# Fitting a helical minibinder to Peptidase E

The site on Peptidase E from Actinomycetota posed a problem of mixed chemistry. Much of it was built from loops, where acidic side chains, histidines, serines and exposed backbone lay beside nonpolar groups. A binder covering such a surface displaces water from polar atoms while also having to match its shape. The designs examined here were variants of a 74-residue helical minibinder. All structures and effects on binding were computed from models of the complex, and none was measured.

Target sequence: MIICIQGGAEFSEKCREMDAYFLSLVPDLEITIFPGASEHERSAALTSENAIGYFASLGRKARRIKDLTDAQVLVLPGGSPRLLLESLVPHRDFLAGLPAIWGASAGAMVLAANTYLPDRGEQVAGLGFIPGRVQPHASSQHLAARTPGVWALAEHDGIVASLAEMNGELELPQLLRQFRKA

Starting binder sequence: MMTEEELKAEVRAELAELQAAVRRGDVDDELLERLRAVRRRLGQIDPDYAAKADDVNNVSDLSYIIYMLRVETA

Computed backbone of the complex, before any changes:
């Protein structure tokens, strides 16, 4: 499985190099967008339209899905990590078999062992595909702290890697790349 | 000159209105600009807020950004 986690401001020009690298590693399958973090259908629709246009500009066909069993190269935009996690948990075993998962902001947070829920002020178990927790929209302070067990990612920044590399299961990095805006 | 606590109180009120709008699906370019303005005002407390103000460029992330700003200004 190929993973992309991003700090936010997804589907923007500054993310194009990172997303092009992700796309170079994934199968030539359809990009399937699941906007389950959106708090309203209008927001889900706008987010999906934005993502479809963005991936088209990178040469890839994308569509919105409502049923997670239709997922191929799964794309998880940002929003509410609580709403997204509630949608994804029942499908965890299916999701673990996917060739790729791409997550930005809340979409990255739910992939980790621990997910912070801002609206509840608590940490809960995430999907557990990668260790620790993701801090998206990382400030200069978050990045400087280098807190153990935290994937701190500023906006436009991210990591593209295999699932094994994200879990430290390889002796040497093979595909892993970190992206930081200049 | 407004104190940090007075600024936070005004910002919390605006953030609550922005969050309610996102929950109703009332998202457009005006909402994005209102959120950018909040980040610029918070620059008085921490310049990083103002430096990131224009990084709000799509509607997909509004829920997370607004939630975290409310937590940080509580």
């Amino acid at each position: 499985m190929i993973i992309c986690i991003q700090g936010g401001a997804e589907f923007s020009e500054k993310c194009r190099e990172m997303d092009a690298y992700f796309l170079s590693l994934v199968p030539d399958l359809e990009i399937t967008i699941f906007p389950g973090a959106s708090e309203h259908e209008r927001s889900a629709a706008l987010t999906s339209e934005n993502a479809i246009g963005y991936f088209a500009s990178l040469g890839r066909k994308a569509r919105r899905i409502k049923d997670l069993t239709d997922a191929q190269v799964l794309v998880l935009p940002g929003g509410s990590p609580r709403l997204l996690l509630e949608s994804l948990v029942p499908h965890r075993d299916f999701l673990a078999g996917l060739p790729a998962i791409w997550g930005a902001s809340a979409g990255a947070m739910v992939l980790a062992a621990n997910t912070y829920l801002p609206d509840r002020g608590e940490q809960v178990a995430g999907l557990g595909f990668i260790p620790g927790r993701v801090q998206p929209h990382a400030s200069s302070q978050h990045l400087a702290a280098r807190t153990p067990g935290v994937w701190a990612l500023a906006e436009h920044d991210g990591i593209v890697a295999s699932l094994a590399e994200m879990n430290g299961e390889l002796e040497l990095p093979q595909l892993l790349r970190q992206f930081r805006k200049a | 000159m407004m104190t940090e606590e007075e600024l936070k109180a005004e910002v919390r009120a605006e953030l609550a209105e922005l969050q309610a709008a996102v929950r109703r699906g009332d998202v457009d370019d005006e909402l994005l600009e209102r959120l950018r303005a909040v980040r610029r005002r918070l620059g008085q407390i921490d310049p990083d807020y103002a430096a990131k103000a224009d990084d709000v460029n799509n509607v997909s992330d509004l829920s997370y950004i607004i939630y975290m700003l409310r937590v940080e200004t509580a």

In the starting model, binder helix 4 lay against target residues including G79, P118 and H137. Helices 2 and 3 faced the region around target S140 and E155, while helix 1 and the following loop met target E39, H40 and R42. Each step was made on, and compared with, the best design so far, called the reference.

## Helix 3 and positions outside the contact surface

Step 1 made R70L, and the variant was predicted to bind more tightly than the starting design. Neither side chain at this helix 4 position kept a steady contact with the target. Elsewhere, binder K52 gained a salt bridge to target E155 and binder S60 settled against target G78, while binder V59 left target L46 and binder D61 lost its hydrogen bonds to target S105 and H137. These mixed changes did not clearly explain the gain. R70L was carried forward.

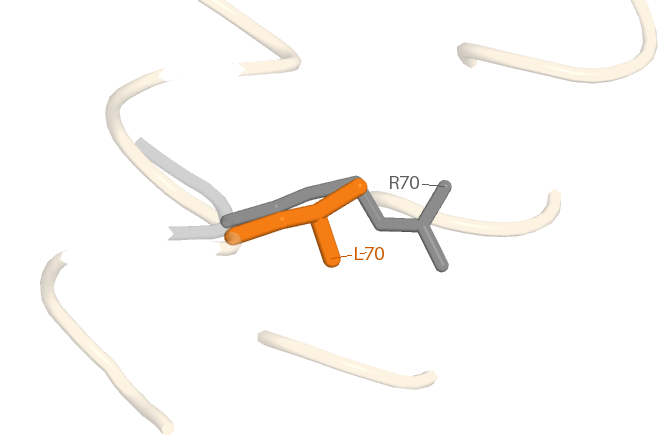
R70L is shown with the old side chain in gray and the new one in orange; target residues, blue in these close-ups, are too distant to appear. The close-ups each come from a single predicted structure, whose polar contacts are dashed; only those that persist from model to model count as bonds in the text.

In step 2, D55N greatly strengthened predicted binding. The aspartate on binder helix 3 had rested against target E155 and H156, placing negative charges close together. Asparagine stayed against H156 and formed a hydrogen bond with E155. Its amide is similar in size but neutral and able to donate hydrogen bonds, so it probably turned a repulsion into an attraction. Binder K52 also moved from target E155 and the A138 backbone to the H137 backbone, and binder V59 returned to target L46. The reference now carried R70L and D55N.

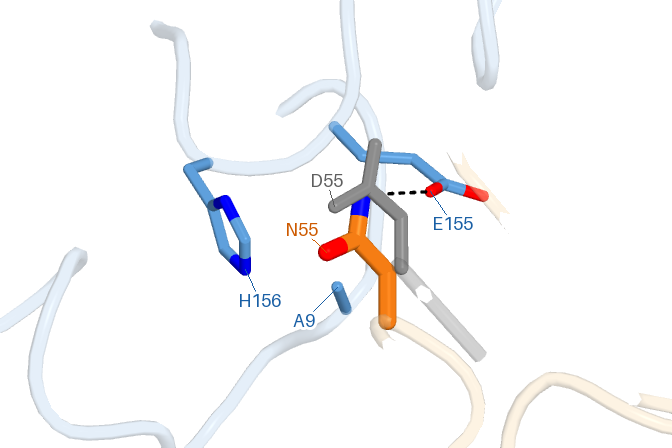
D55N is shown with target A9, E155 and H156.

Step 3 tested E4D, which left the modelled complex about as stable as before. This helix 1 position had no lasting contact with the target in either form, consistent with little effect from shortening the side chain while keeping its charge. The reference was unchanged.

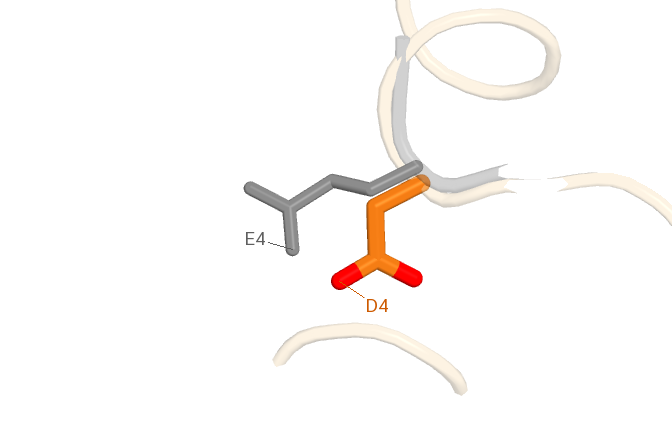
E4D is shown with no target residue near enough to draw.

## The first turns of helix 4

Step 4 made Y64R, and the binder ended up far worse in predicted binding. The tyrosine had nestled among target M109, P118, P136 and H137 and formed a hydrogen bond with target Q135. The arginine variant could not be placed reliably on the target, so its contacts were unknown. A flexible, charged chain was presumably a poor replacement for an aromatic ring in these largely nonpolar surroundings. Y64 was retained.

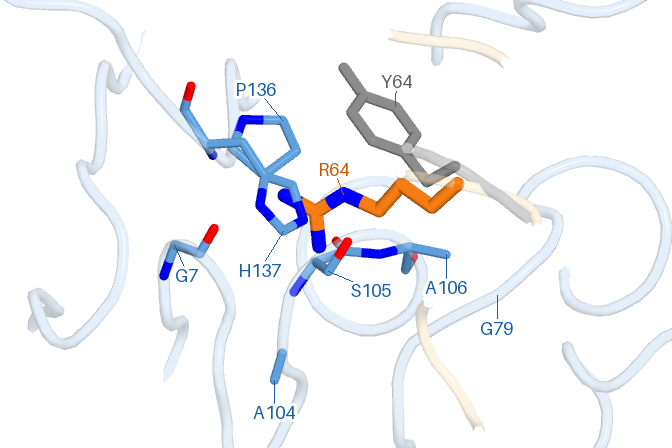
Y64R is laid onto the earlier design's pose, near target G79, S105, P136 and H137.

Introducing V59Q in step 5 sharply lowered computed binding. Valine had fitted against S43, L46 and T47 on a target helix. Glutamine kept T47 and reached target N50 with a hydrogen bond, but gave up S43 and L46, while binder D61 came away from target H137. The new polar contact apparently could not replace the fit of a compact nonpolar group, and valine stayed.

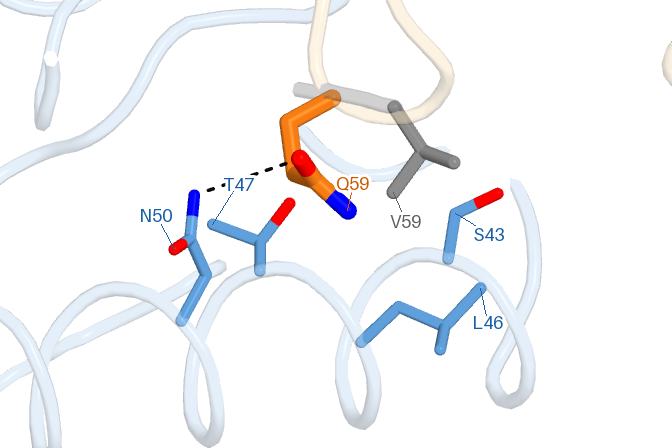
V59Q is shown beside target S43, L46, T47 and N50.

Taken alone, S60R in step 6 was expected to bind far less tightly than the reference. Binder S60 had sat against target T47 and G78, forming a hydrogen bond with target E10 and pairing its backbone with that of target G79. No dependable binding arrangement emerged for arginine. The likely difficulty was fitting so long a side chain where the two backbones approached closely. The substitution was dropped.

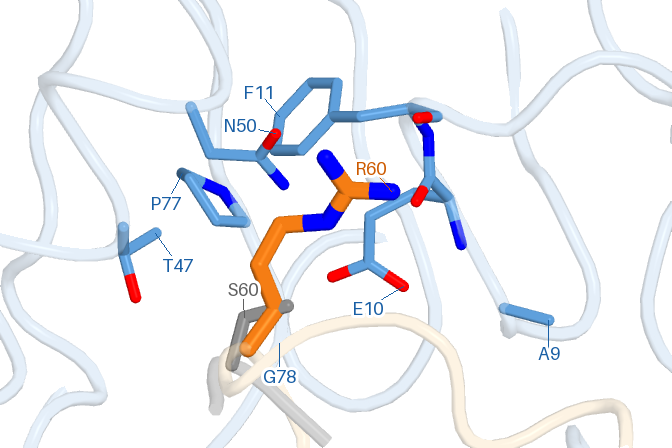
S60R is laid onto the earlier design's pose, among target E10, F11, T47, N50, P77 and G78.

## Across the faces of helices 3 and 4

The K52T variant of step 7 was predicted to bind much less tightly than the reference. Lysine had extended from helix 3 to form a hydrogen bond with the backbone of target H137, whereas threonine only grazed target E155. Added contact between binder N55 and E155 did not compensate. Threonine probably lacked the necessary reach, and it also removed a positive charge near an acidic residue. K52 was kept.

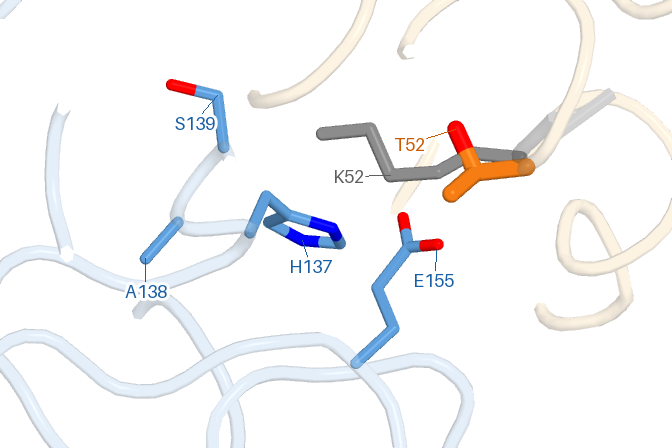
K52T is shown with target H137, A138, S139 and E155.

In step 8, S60V greatly weakened modelled binding. Valine touched target L46 in place of the serine's contacts with target E10, T47, G78 and G79. Binder V59 also lost target T47, and binder D61 lost target H137. Even this modest, branched side chain seemed to displace the start of helix 4, and it offered no hydroxyl for hydrogen bonding. Serine remained in the reference.

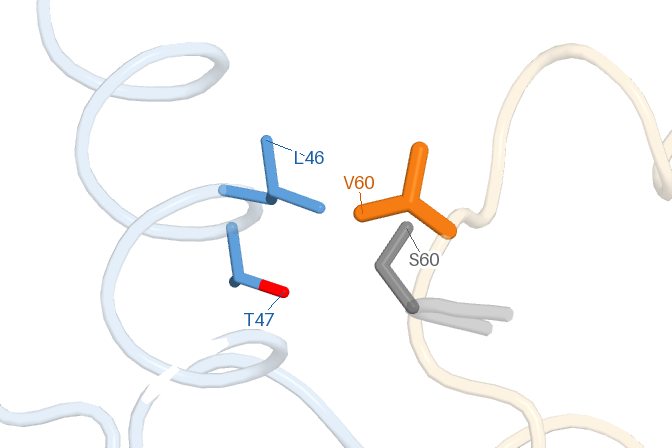
S60V is shown near target L46 and T47, with the old binder laid onto the new pose.

Step 9 tested D48L, which strongly destabilized the predicted complex. The helix 3 aspartate had formed hydrogen bonds with the backbone and side chain of target S140. Leucine lay against target S139 and S140, and binder N55 added contact with target E155, but the bonds to S140 were gone. This serine-bearing patch appeared to need a hydrogen-bond acceptor more than nonpolar cover, and D48 was retained.

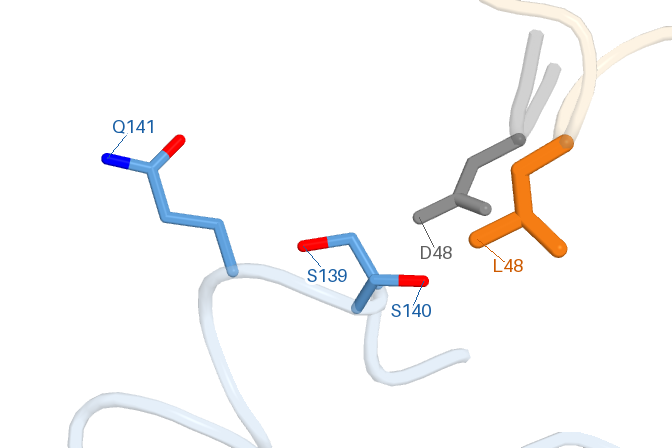
D48L is shown against target S139, S140 and Q141.

With I65E in step 10, predicted binding ended up far worse. Both side chains reached target H137 from helix 4, but glutamate also brought a negative charge close to target E155. New contacts from binder N55 to E155 and binder S63 to target S80 did not offset the loss. Repulsion was the likely cause, in agreement with the benefit of neutralizing binder position 55. The reference stood.

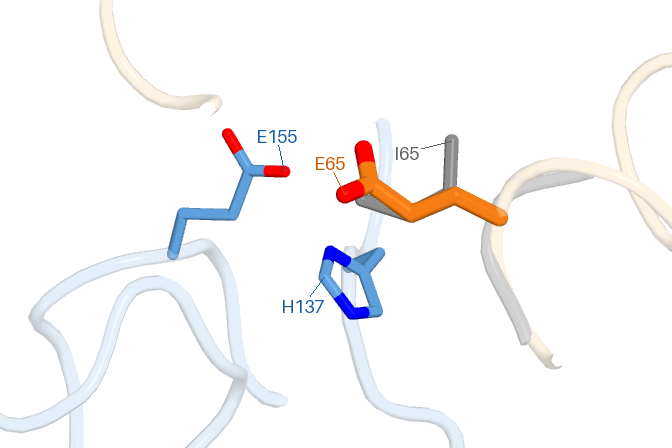
I65E is shown with target H137 and E155.

Introducing S60K in step 11 lowered expected binding severely. The variant had no trustworthy placement, so nothing could be said about what replaced the serine's bonds to target E10 and G79. Lysine might have complemented the charge of E10, but, as with arginine, its bulk probably outweighed any attraction. It was not kept.

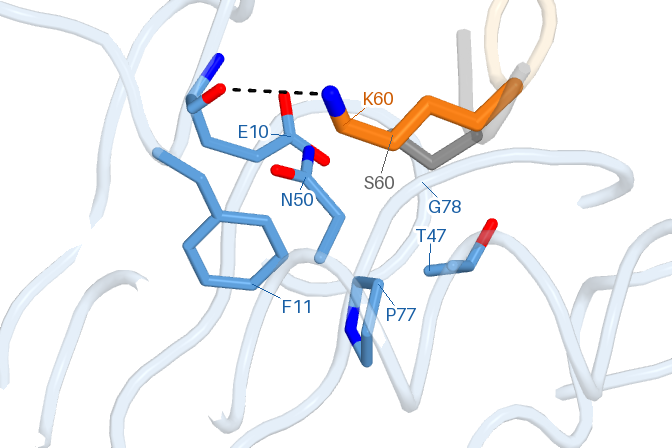
S60K is shown with target E10, F11, T47, N50, P77 and G78.

On its own, M68W in step 12 was predicted to bind less tightly than the reference. Methionine and tryptophan both rested on target Y116 and P118 from helix 4, so the contacts did not explain the decline. The rigid indole may have adapted less well to this surface than the flexible methionine, which was retained.

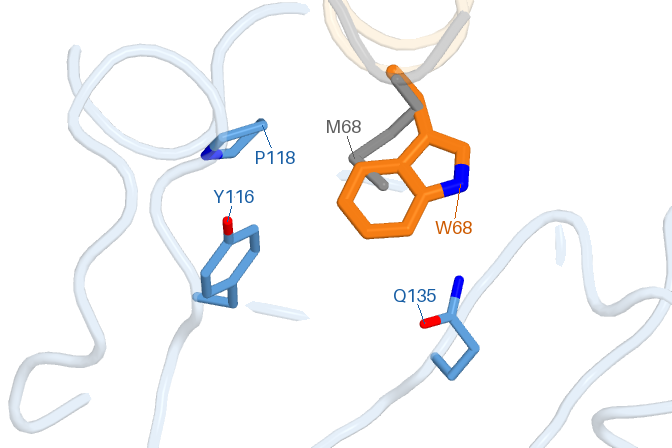
M68W is shown beside target Y116, P118 and Q135.

The S60L variant of step 13 was expected to bind far less tightly than the reference. The model did not settle on a convincing complex. Leucine has no charge, so positive charge could not be the common cause of the losses at this position. Arginine, valine, lysine and leucine are all larger than serine and lack its hydroxyl, suggesting a tight, polar space beside target T47 and G78. S60 stayed.

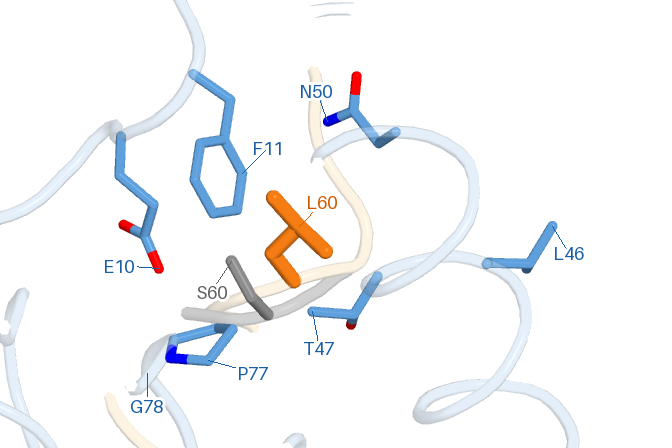
S60L is shown among target E10, F11, L46, T47, N50, P77 and G78.

## The loop before helix 4 and the patch at target P118

In step 14, N58D left predicted binding essentially unchanged. The loop asparagine had formed a hydrogen bond with the backbone of target E10. Aspartate sat near the negative charge of E10 but bonded to target T47 and N50. Binder S60 exchanged its bond to E10 for bonds to target S38 and the G78 backbone, while binder V59 and D61 lost contact with target T47 and H137, respectively. Gains and losses apparently balanced, and N58D was not adopted.

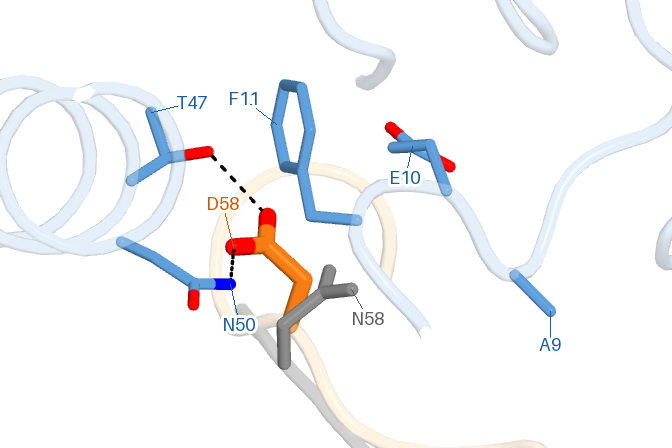
N58D is shown with target A9, E10, F11, T47 and N50.

Step 15 combined E4D and Y67A, which together stabilized the modelled complex. Binder position 4 again made no steady contact. On helix 4, Y67 had bonded to target E39 and leaned on target P118 and D119. Alanine kept only P118, which binder V71 now touched as well. Because E4D alone had made little difference to the same reference, Y67A was the likelier source of the gain, perhaps by letting the helix settle closer. Both substitutions joined the reference.

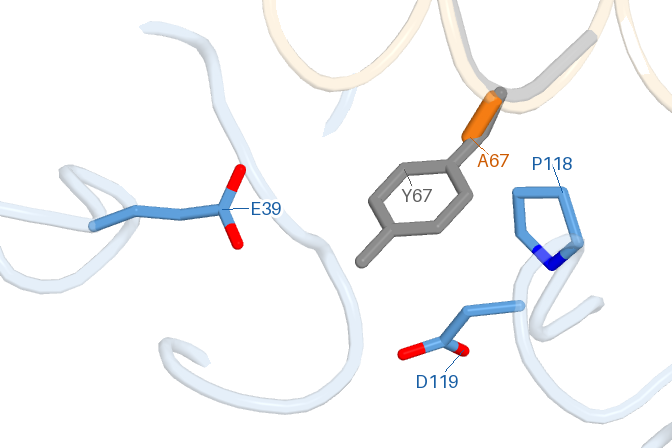
Y67A is shown with target E39, P118 and D119.

## Around target E155, H137 and H40

With R39Y and K52R in step 16, the binder was predicted to bind about as well as before. On helix 2, R39Y gave up a salt bridge to target E155 for a glancing contact. On helix 3, R52 preserved the bond to the target H137 backbone and added contact with target S139 and E155. Binder D61 gained a hydrogen bond to H137, while binder V59 lost target L46. The substitutions may have offset each other, but neither was tested separately, and neither was kept.

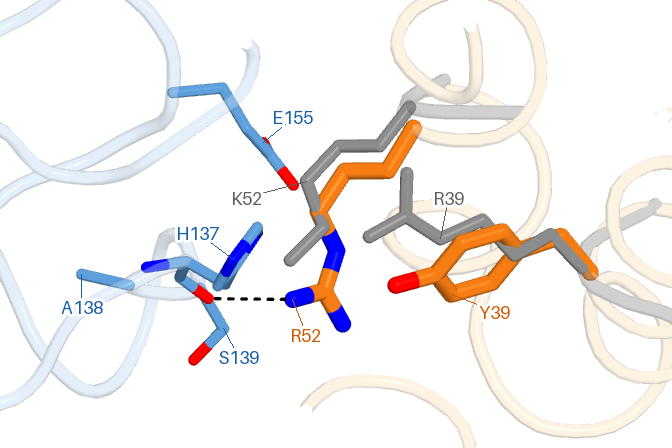
K52R and R39Y are shown with target H137, A138, S139 and E155.

Introducing G25K and Y64T in step 17 greatly lowered computed binding. In the loop after helix 1, G25 had only brushed target H40 and R42, whereas K25 made a backbone hydrogen bond to H40. Nearby, binder R23 and R24 lost their links to target E39 and H40. Binder T64 still bonded to the target G79 backbone but lacked the tyrosine's contacts with target M109, P118, Q135, P136 and H137. Losing the ring was a plausible cause, given Y64R, although a contribution from G25K could not be excluded. The pair was discarded.

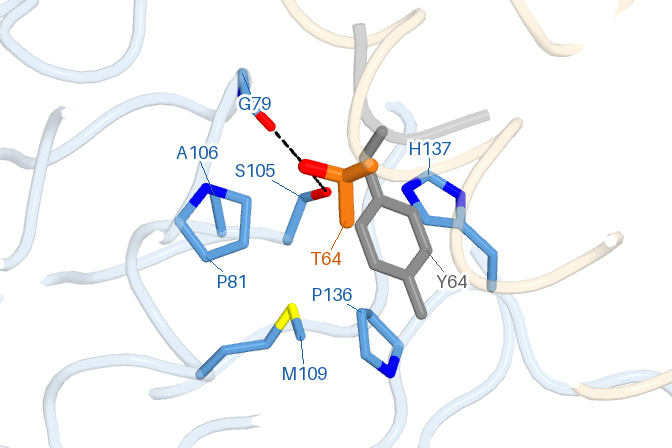
Y64T is shown among target G79, P81, S105, M109, P136 and H137.

## The interface as a whole

The best design carried E4D, D55N, Y67A and R70L, and was predicted to bind far better than the start, with a confidently modelled interface.

Final binder sequence: MMTDEELKAEVRAELAELQAAVRRGDVDDELLERLRAVRRRLGQIDPDYAAKADNVNNVSDLSYIIAMLLVETA

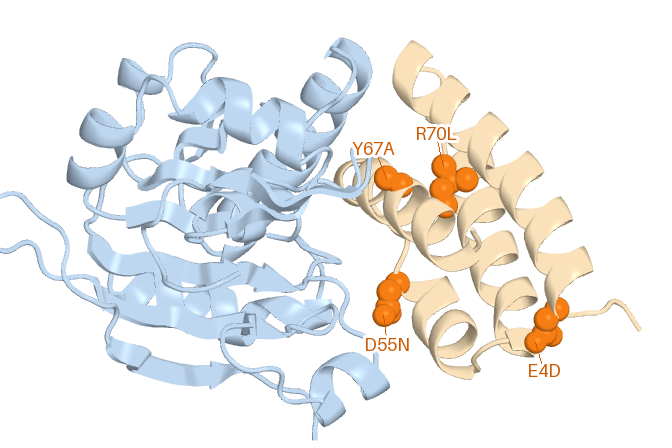
The final complex is shown with the target in pale blue, the binder in pale orange, and the side chains changed by E4D, D55N, Y67A and R70L as orange spheres.

The predictions favored a closely seated binder helix 4, with compact nonpolar V59 against target L46, small polar S60 beside target G78 and G79, and aromatic Y64 among target M109, P118, P136 and H137. Nonpolar I65 and flexible M68 completed that face. Alanine appeared preferable to tyrosine at binder position 67, and leucine was favored at 70 without an evident contact to explain it.

On helix 3, the models favored a hydrogen-bond acceptor at position 48 for target S140, a long basic side chain at 52 for the target H137 backbone, and a neutral amide at 55 beside target E155. They argued against bulk at binder position 60, glutamine at 59, loss of the ring at 64 and tryptophan at 68. Negative charge was tolerated at binder position 58, where it found other hydrogen-bond partners, but was best avoided at 55 and 65, next to target E155.